# Reading an antibody interface with NifS, substitution by substitution

The target is nitrogen fixation protein NifS from Enterobacterales, or possibly one domain of it: MSVKKVVLIVKPSPTLGRLVPHGTGGGLFGWYRSGDYLLRLNNRLAAEGIDWQAELDTTESDIEKLIAQNVTLLVCVPGLRFQFYHAEFDKSHIVYLTTMEYAYGDVMPVIRKIREIINKFEA

The starting binder is an antibody Fv with heavy and light variable domains: VH: QVQLVQSGAEVKKPGASVKVSCKASGYTFTRYSINWMRQAPGQGLEWMGWIVVKRGRTTYADKFQGRVTFTLDTSISTAYMELSRLRSDDTAVYYCARGRQYYAILDYWGQGTLVTVSS VL: DVVMTQSPLSLPVTLGQPASISCRSSQSLVLSDDDPYLHWYLQKPGQSPQLLIYLASKRASGVPDRFSGSGSGTDFTLKISRVEAEDVGVYYCMQNIQLPITFGQGTKLEIK

The predicted pose of the binder on its target:
Amino acid sequence: MSVKKVVLIVKPSPTLGRLVPHGTGGGLFGWYRSGDYLLRLNNRLAAEGIDWQAELDTTESDIEKLIAQNVTLLVCVPGLRFQFYHAEFDKSHIVYLTTMEYAYGDVMPVIRKIREIINKFEA
Amino acid sequence: QVQLVQSGAEVKKPGASVKVSCKASGYTFTRYSINWMRQAPGQGLEWMGWIVVKRGRTTYADKFQGRVTFTLDTSISTAYMELSRLRSDDTAVYYCARGRQYYAILDYWGQGTLVTVSS
Amino acid sequence: DVVMTQSPLSLPVTLGQPASISCRSSQSLVLSDDDPYLHWYLQKPGQSPQLLIYLASKRASGVPDRFSGSGSGTDFTLKISRVEAEDVGVYYCMQNIQLPITFGQGTKLEIK
């Protein structure tokens, strides 16, 4: 098993059977700040001694591709709770950030979820 | 019972290198970090850095960057700390300790290895 | 770097009496509402350090309940309700909220 992967989801799920115009979904509040959040999250992972990596989603929120990549944890920016389709992906491995958590760069909701996952597998 | 057993005391001249071993037993070696600390005579504790055993990823305290190297031999559950270009103020007891993956708590420590650097 | 300052540095006590050790950090050791990243170690004479209290207030396995920790933010306290002969040694606080991990200077507890 390779490095545990955390992926930050910044776009709504692709529209099934429809053409989605470019640029209409990419201007959401949280997408613009994703680099800062990832930097803070990876710095905290390092300080915790947790050997996981967080990265930006490159699949354009395609859950089938994310599952194929063996992603361990999905982190959704604010506003995606009803706009991101997770299919058979384990809901307990998804963190939906609040506007305040994302705006203030609060990574602890993600860290707490990671601790839950680690504790479950170590028990 | 978790145990960390370190190599014996060393006497070195300035400019030399020393390599201290730390053999772990009683737990799954790859699930924890190994941290290195030192304590100069009559002084407090100083963190030198850690190695995350599963991937061998190292983090060194800035003070030791460029002089210290952490390595592993996972086949014998052993960690190593090598300190180069020794100076007299590197005389200290060197400790290894196990770190948990979350909260990074240092819960078990080795017995310590005295390294003496003298002319 | 986070600076950890202990007081007192030397603590002579009479057997059976309480003892209190202070640890102060140069910045908050609390993230959000989580437990503080503050831990206490005891180094008995001739021994390596051993974990005593973790996350400011939680006793490590096998640690007697006469030891208690408290505090939040930047101010932390270790208390011993009744000092016993085996409590002699140097007490260190440690923070690991950020790297590098740093220790306080140590408090040497001695019996009068």
């Amino acid at each position: 098993m390779s490095v545990k992967k955390v992926v930050l989801i910044v776009k709504p799920s692709p529209t099934l059977g429809r053409l989605v115009p470019h640029g209409t979904g990419g201007g959401l509040f949280g997408w613009y700040r994703s680099g800062d959040y990832l930097l803070r999250l990876n710095n905290r992972l390092a300080a915790e001694g947790i050997d996981w990596q967080a990265e930006l989603d490159t699949t354009e929120s395609d859950i089938e591709k994310l599952i194929a990549q063996n992603v361990t944890l999905l982190v959704c920016v604010p506003g995606l709770r009803f706009q991101f389709y997770h299919a058979e992906f384990d809901k307990s491995h998804i963190v939906y950030l609040t506007t305040m958590e994302y705006a203030y760069g609060d990574v602890m909701p993600v860290i707490r979820k990671i601790r839950e996952i680690i504790n479950k597998f170590e028990a | 019972q978790v145990q960390l057993v370190q190599s014996g005391a060393e006497v070195k001249k300035p400019g030399a290198s020393v390599k201290v071993s730390c053999k772990a037993s009683g737990y799954t070696f790859t699930r924890y970090s190994i941290n290195w600390m030192r304590q100069a005579p009559g002084q407090g504790l100083e963190w030198m850095g850690w190695i995350v055993v599963k991937r061998g990823r190292t983090t060194y305290a800035d003070k030791f960057q460029g002089r210290v190297t952490f390595t592993l031999d996972t086949s014998i559950s052993t960690a190593y700390m090598e300190l180069s270009r020794l100076r007299s103020d590197d005389t200290a007891v060197y400790y290894c300790a196990r770190g948990r993956q979350y909260y990074a708590i240092l819960d078990y420590w080795g017995q310590g290895t005295l390294v003496t650097v003298s002319s | 770097d986070v600076v950890m300052t202990q007081s007192p540095l030397s603590l002579p006590v009479t057997l059976g009496q309480p003892a209190s050790i202070s640890c102060r950090s140069s910045q908050s050791l609390v993230l959000s509402d989580d437990d503080p990243y503050l831990h206490w170690y005891l180094q008995k004479p001739g021994q390596s350090p051993q974990l005593l209290i973790y996350l400011a207030s939680k006793r490590a396995s096998g640690v007697p309940d006469r030891f208690s920790g408290s505090g939040s933010g930047t101010d932390f306290t270790l208390k011993i309700s009744r000092v016993e002969a085996e409590d002699v040694g140097v007490y260190y606080c440690m923070q690991n909220i950020q790297l590098p991990i740093t220790f306080g200077q140590g408090t040497k507890l001695e019996i009068k």

The site runs from a target helix carrying R44, A47 and E48 into a loop made of G49, I50 and D51. Target V3 and a helical stretch carrying M108, R115 and I118 also take part. Heavy CDR-H2 faces the loop, CDR-H3 reaches target E48 and R115, and the light chain covers the helical side.

Numbering is sequential along each chain, with no antibody scheme applied. All structures and binding effects here are computed rather than measured, so they may be mistaken. Each round starts from the best design so far, which I call the reference.

## Round 1: heavy Y102G

With heavy Y102G applied, binding is predicted to strengthen. The CDR-H3 tyrosine lies against target R115, whereas glycine forms a backbone-to-backbone hydrogen bond with target E48. Heavy Q101 also gains contacts with target G49 and the D51 backbone. Heavy K54 moves against D51, while heavy R57 loses its salt bridge there.

Glycine's flexibility probably lets the loop settle closer. This variant becomes the reference.

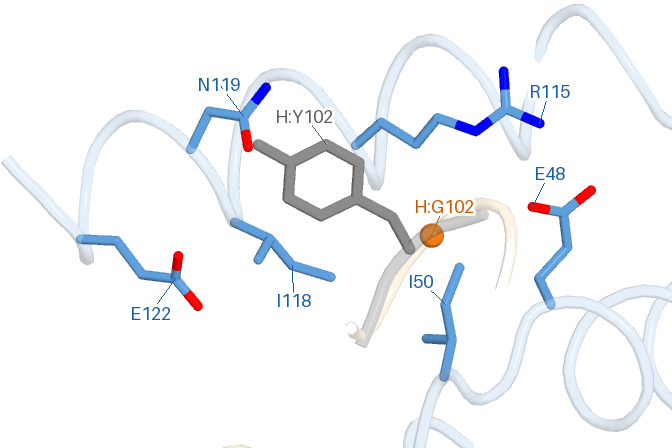
Heavy Y102G near target E48, I50 and R115, with the old side chain in gray, the new residue in orange and the target in blue. Only one of the repeated predictions is pictured each time, with dashes for its possible hydrogen bonds; some don't hold up in repeat predictions, and the text doesn't count them.

## Round 2: heavy R31N and R55K

The prediction places heavy R31N with R55K far below the reference. Beforehand, heavy R31 only grazes target F121 and E122, while heavy R55 rests against target V3 and D51 and hydrogen-bonds to the target W52 backbone.

The variant cannot be placed reliably, so there are no new contacts to explain the drop or assign it to either substitution. Neither is kept.

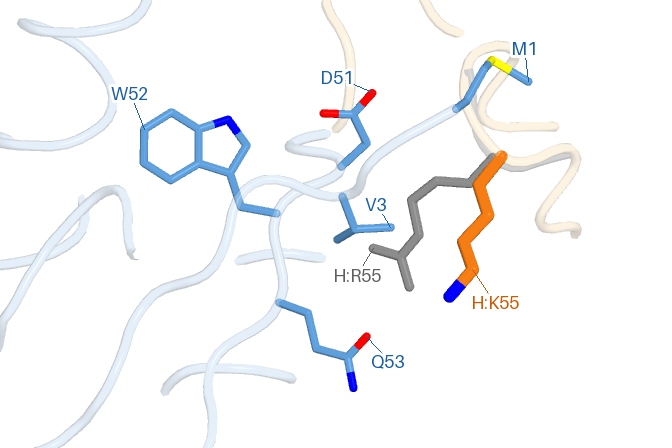
Heavy R55K, overlaid on the reference pose, near target V3, D51 and W52.

## Round 3: heavy V52F and R55S

The sequence containing heavy V52F and R55S is expected to bind more tightly. Valine reaches only target D51, but phenylalanine spreads across G49, I50 and D51. Serine trades the arginine's contacts for hydrogen bonds to target D51 through both backbone and side chain. Heavy R57 regains its salt bridge to that aspartate as heavy K54 eases away.

A broad ring over the loop and a small donor beside the carboxylate both make chemical sense, though their contributions cannot be separated here. Both join the reference.

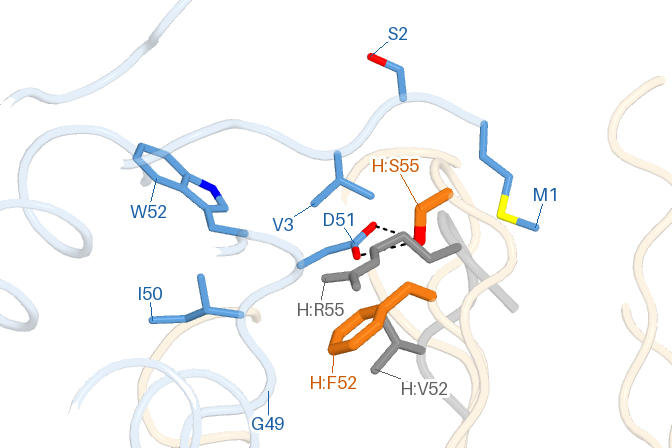
Heavy V52F and R55S beside target V3, G49, I50 and D51.

## Round 4: heavy K54G

Following heavy K54G, the modelled complex is about equally stable. This CDR-H2 lysine only skims target S2 and D51, and glycine is similarly marginal near target M1 and D51. Being close to an aspartate apparently earns the positive charge little. The reference keeps lysine.

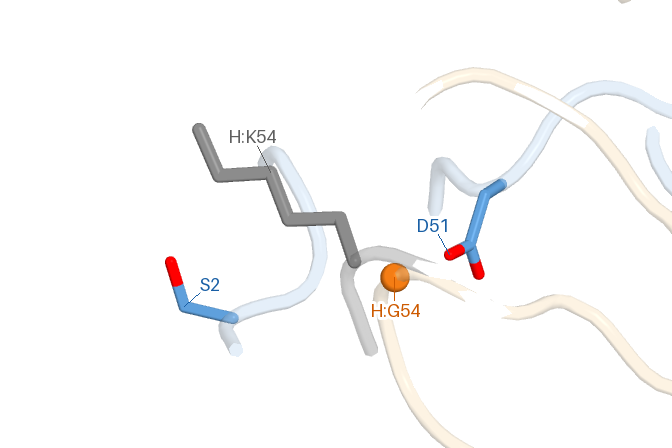
Heavy K54G near target S2 and D51.

## Round 5: heavy F52W and light N96L

For predicted binding, heavy F52W with light N96L is harmful. Tryptophan covers the same target loop residues as phenylalanine, and light position 96 stays at the fringe of target R44 and A47. Light L99 gains contact with target A47, while heavy Q101 loses its packing against target G49.

The larger ring may crowd heavy Q101, but the light substitution could also be responsible. The pair is set aside.

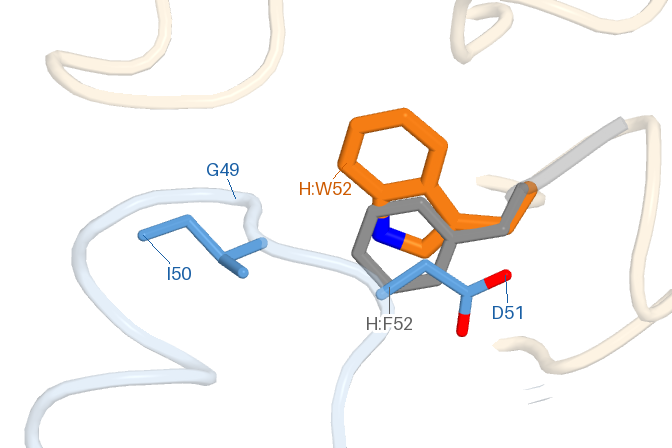
Heavy F52W beside target G49, I50 and D51.

## Round 6: heavy Q101N

If you make heavy Q101N, predicted binding goes down. Glutamine lies along target G49 and I50 and hydrogen-bonds to the D51 backbone. Asparagine loses those contacts and leans on target I118 instead.

The amide is the same but sits on a side chain one methylene shorter, which suggests that reach matters here. Glutamine stays.

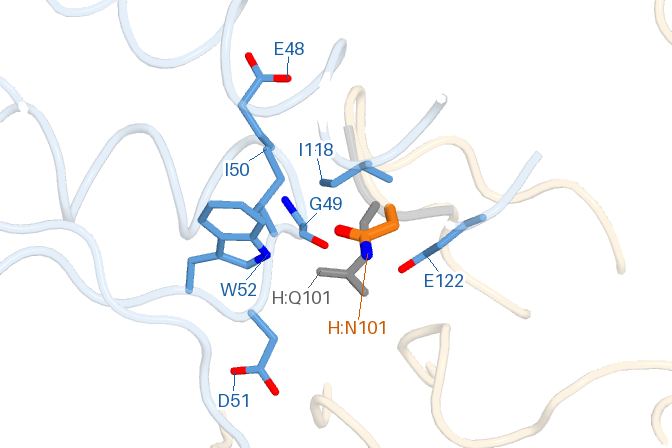
Heavy Q101N among target G49, I50, D51 and I118.

## Round 7: heavy F52I and A104G

When heavy F52I and A104G are applied, binding is expected to weaken sharply. Isoleucine meets target G49 and D51 but misses I50. In CDR-H3, alanine's backbone hydrogen bond to target E48 fades to a glancing contact with glycine. The salt bridge from heavy R57 to target D51 also disappears.

Glycine may loosen a backbone that is already well placed, and beta-branched isoleucine may fit poorly. Neither effect is isolated, and the reference stands.

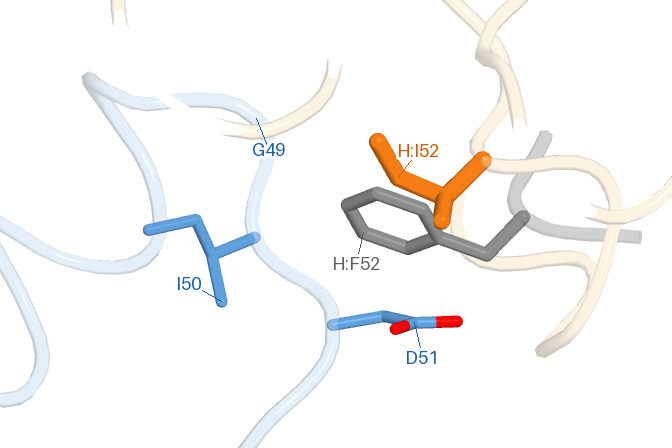
Heavy F52I beside target G49, I50 and D51.

## Round 8: heavy S33T

The calculation puts heavy S33T roughly level with the reference. This CDR-H1 serine has no consistent target contact, and threonine just brushes target G49. The extra methyl group probably buries too little surface to matter, and it is not carried forward.

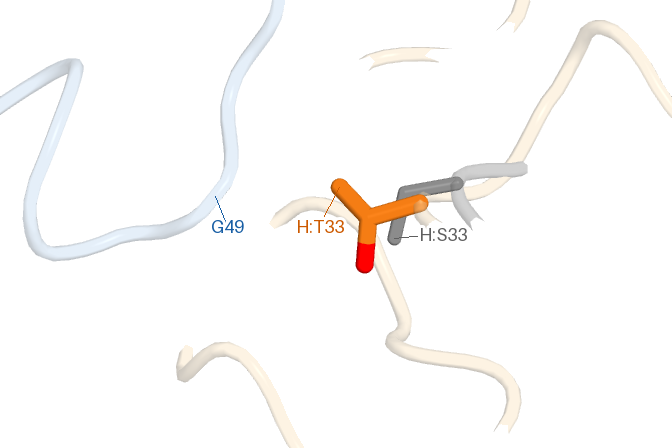
Heavy S33T near target G49.

## Round 9: heavy F52L and R100S

The variant carrying heavy F52L and R100S is predicted to bind about as tightly as the reference. Leucine retains target G49 and D51 but loses I50. Serine gives up the arginine's salt bridge to target E122 and sits at the edge of E48 and G49. Meanwhile, heavy K54 gains a backbone hydrogen bond to target D51.

Either the lost contacts are worth little or something offsets them. Since leucine and isoleucine both miss target I50, that loss alone is unlikely to explain round 7. The reference is unchanged.

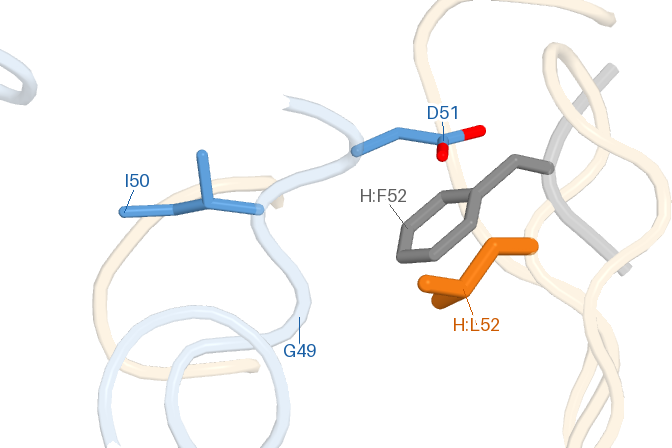
Heavy F52L beside target G49, I50 and D51.

## Round 10: heavy Y103D and light I97E

After heavy Y103D and light I97E, the complex is computed to be far less stable. The tyrosine packs against and hydrogen-bonds to target R115, and its backbone bonds to target E48. Light I97 makes a backbone hydrogen bond to target R44.

No dependable binding geometry emerges for the variant. Losing the ring and adding negative charge near target E48 could both hurt, but this is conjecture, and the light substitution may contribute. Both are dropped.

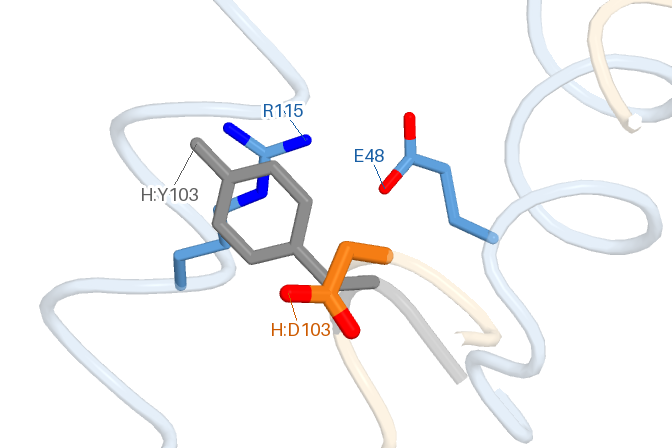
Heavy Y103D with target E48 and R115.

## Round 11: heavy S55W and light I97M

Heavy S55W with light I97M is detrimental to modelled binding. Tryptophan exchanges serine's hydrogen bonds to target D51 for packing against target M1, S2 and V3. Methionine preserves the light chain's backbone bond to target R44.

The contacts point toward the heavy substitution, since leaning on a chain terminus may be a poor trade for hydrogen bonds, but it is not tested alone. Neither is adopted.

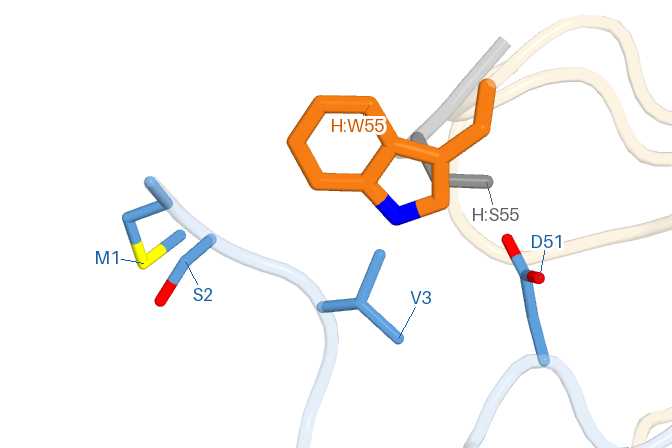
Heavy S55W near target M1, S2, V3 and D51.

## Round 12: light I97V

Make light I97V and predicted binding stays about where it is. The hydrogen bond from this CDR-L3 position to target R44 survives, and light L99 picks up contact with target A47. That bond uses the binder's backbone, which likely explains why a slightly smaller side chain is tolerated. The reference retains isoleucine.

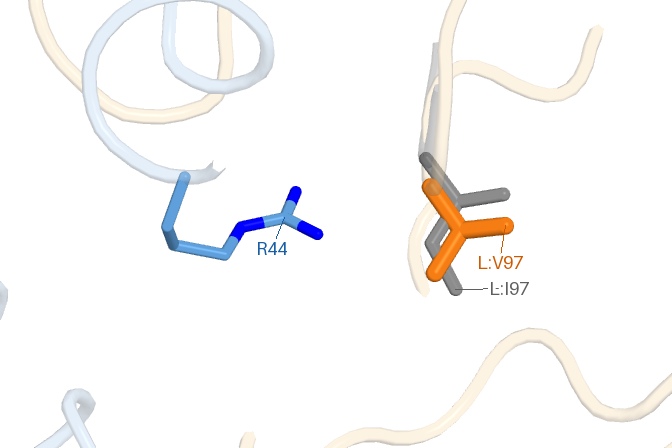
Light I97V beside target R44.

## Round 13: light D34P

With light D34P in place, binding is expected to remain essentially unchanged. The CDR-L1 aspartate forms salt bridges with target R112 and R115, while proline makes no lasting contact. Light S32 also loses its packing against target M108.

However, neighboring light D33 takes over the bridges to both arginines, which plausibly cushions the loss. Proline is not carried forward.

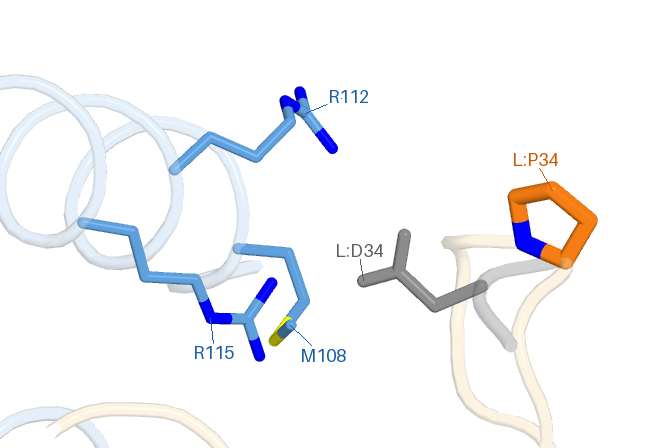
Light D34P near target M108, R112 and R115.

## Round 14: heavy F52S

Heavy F52S falls below the reference in the prediction. Serine touches and hydrogen-bonds to target D51 but gives up the ring's contacts with target G49 and I50. As a single substitution, this is the cleanest evidence that covering the loop is worth more here than another polar contact. Phenylalanine remains.

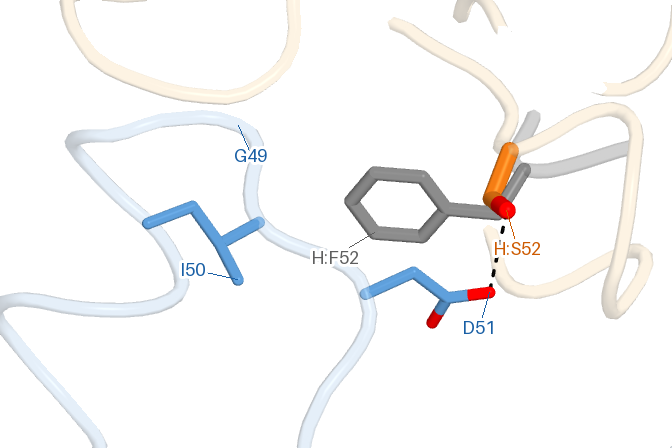
Heavy F52S beside target G49, I50 and D51.

## Round 15: heavy G102P and A104R

The sequence with heavy G102P and A104R is predicted to bind much more loosely. Both positions lose their backbone-to-backbone bonds with target E48. Proline, which has no amide hydrogen to donate, sits against target R115 and N119, while arginine bonds to the backbone of target A47 and E48.

Heavy Q101 swaps its packing on target G49 and I50 for bonds to the E48 and G49 backbone, and heavy S55 loses its backbone bond to target D51. The new bonds apparently cannot compensate for a rearranged CDR-H3. Neither substitution can be blamed alone, and neither is kept.

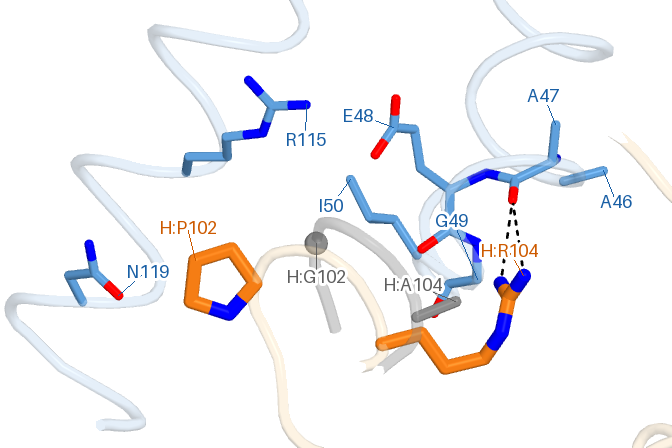
Heavy G102P and A104R near target A47, E48, R115 and N119.

## The best design and what the predictions favor

The best design is the round 3 variant, carrying heavy V52F, R55S and Y102G: VH: QVQLVQSGAEVKKPGASVKVSCKASGYTFTRYSINWMRQAPGQGLEWMGWIFVKSGRTTYADKFQGRVTFTLDTSISTAYMELSRLRSDDTAVYYCARGRQGYAILDYWGQGTLVTVSS VL: DVVMTQSPLSLPVTLGQPASISCRSSQSLVLSDDDPYLHWYLQKPGQSPQLLIYLASKRASGVPDRFSGSGSGTDFTLKISRVEAEDVGVYYCMQNIQLPITFGQGTKLEIK

Its predicted binding is far better than that of the start, with moderate confidence in the modelled interface.

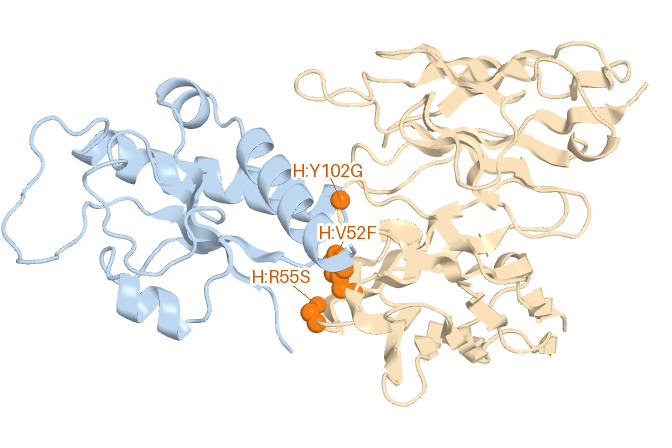
The whole final complex, with the target in pale blue, the binder in pale orange and the side chains that differ from the start as orange spheres.

The predictions favor a CDR-H3 backbone that hydrogen-bonds to target E48, with glycine at heavy 102 and alanine at heavy 104. Heavy 101 benefits from glutamine's reach to the target D51 backbone, and tyrosine at heavy 103 engages target R115.

In CDR-H2, they favor a sizeable hydrophobic residue at heavy 52, phenylalanine or perhaps leucine, and a small hydrogen-bonding residue at heavy 55, working beside heavy R57 on target D51. The light chain supplies a backbone bond to target R44 and an aspartate facing target R112 and R115, with some latitude in which position provides the acid.

Avoid shortening heavy 101 or making heavy 52 small and polar. Paired substitutions also argue, less directly, against tryptophan at heavy 52 or 55, acids at heavy 103 and light 97, and changes that pull the CDR-H3 backbone off target E48.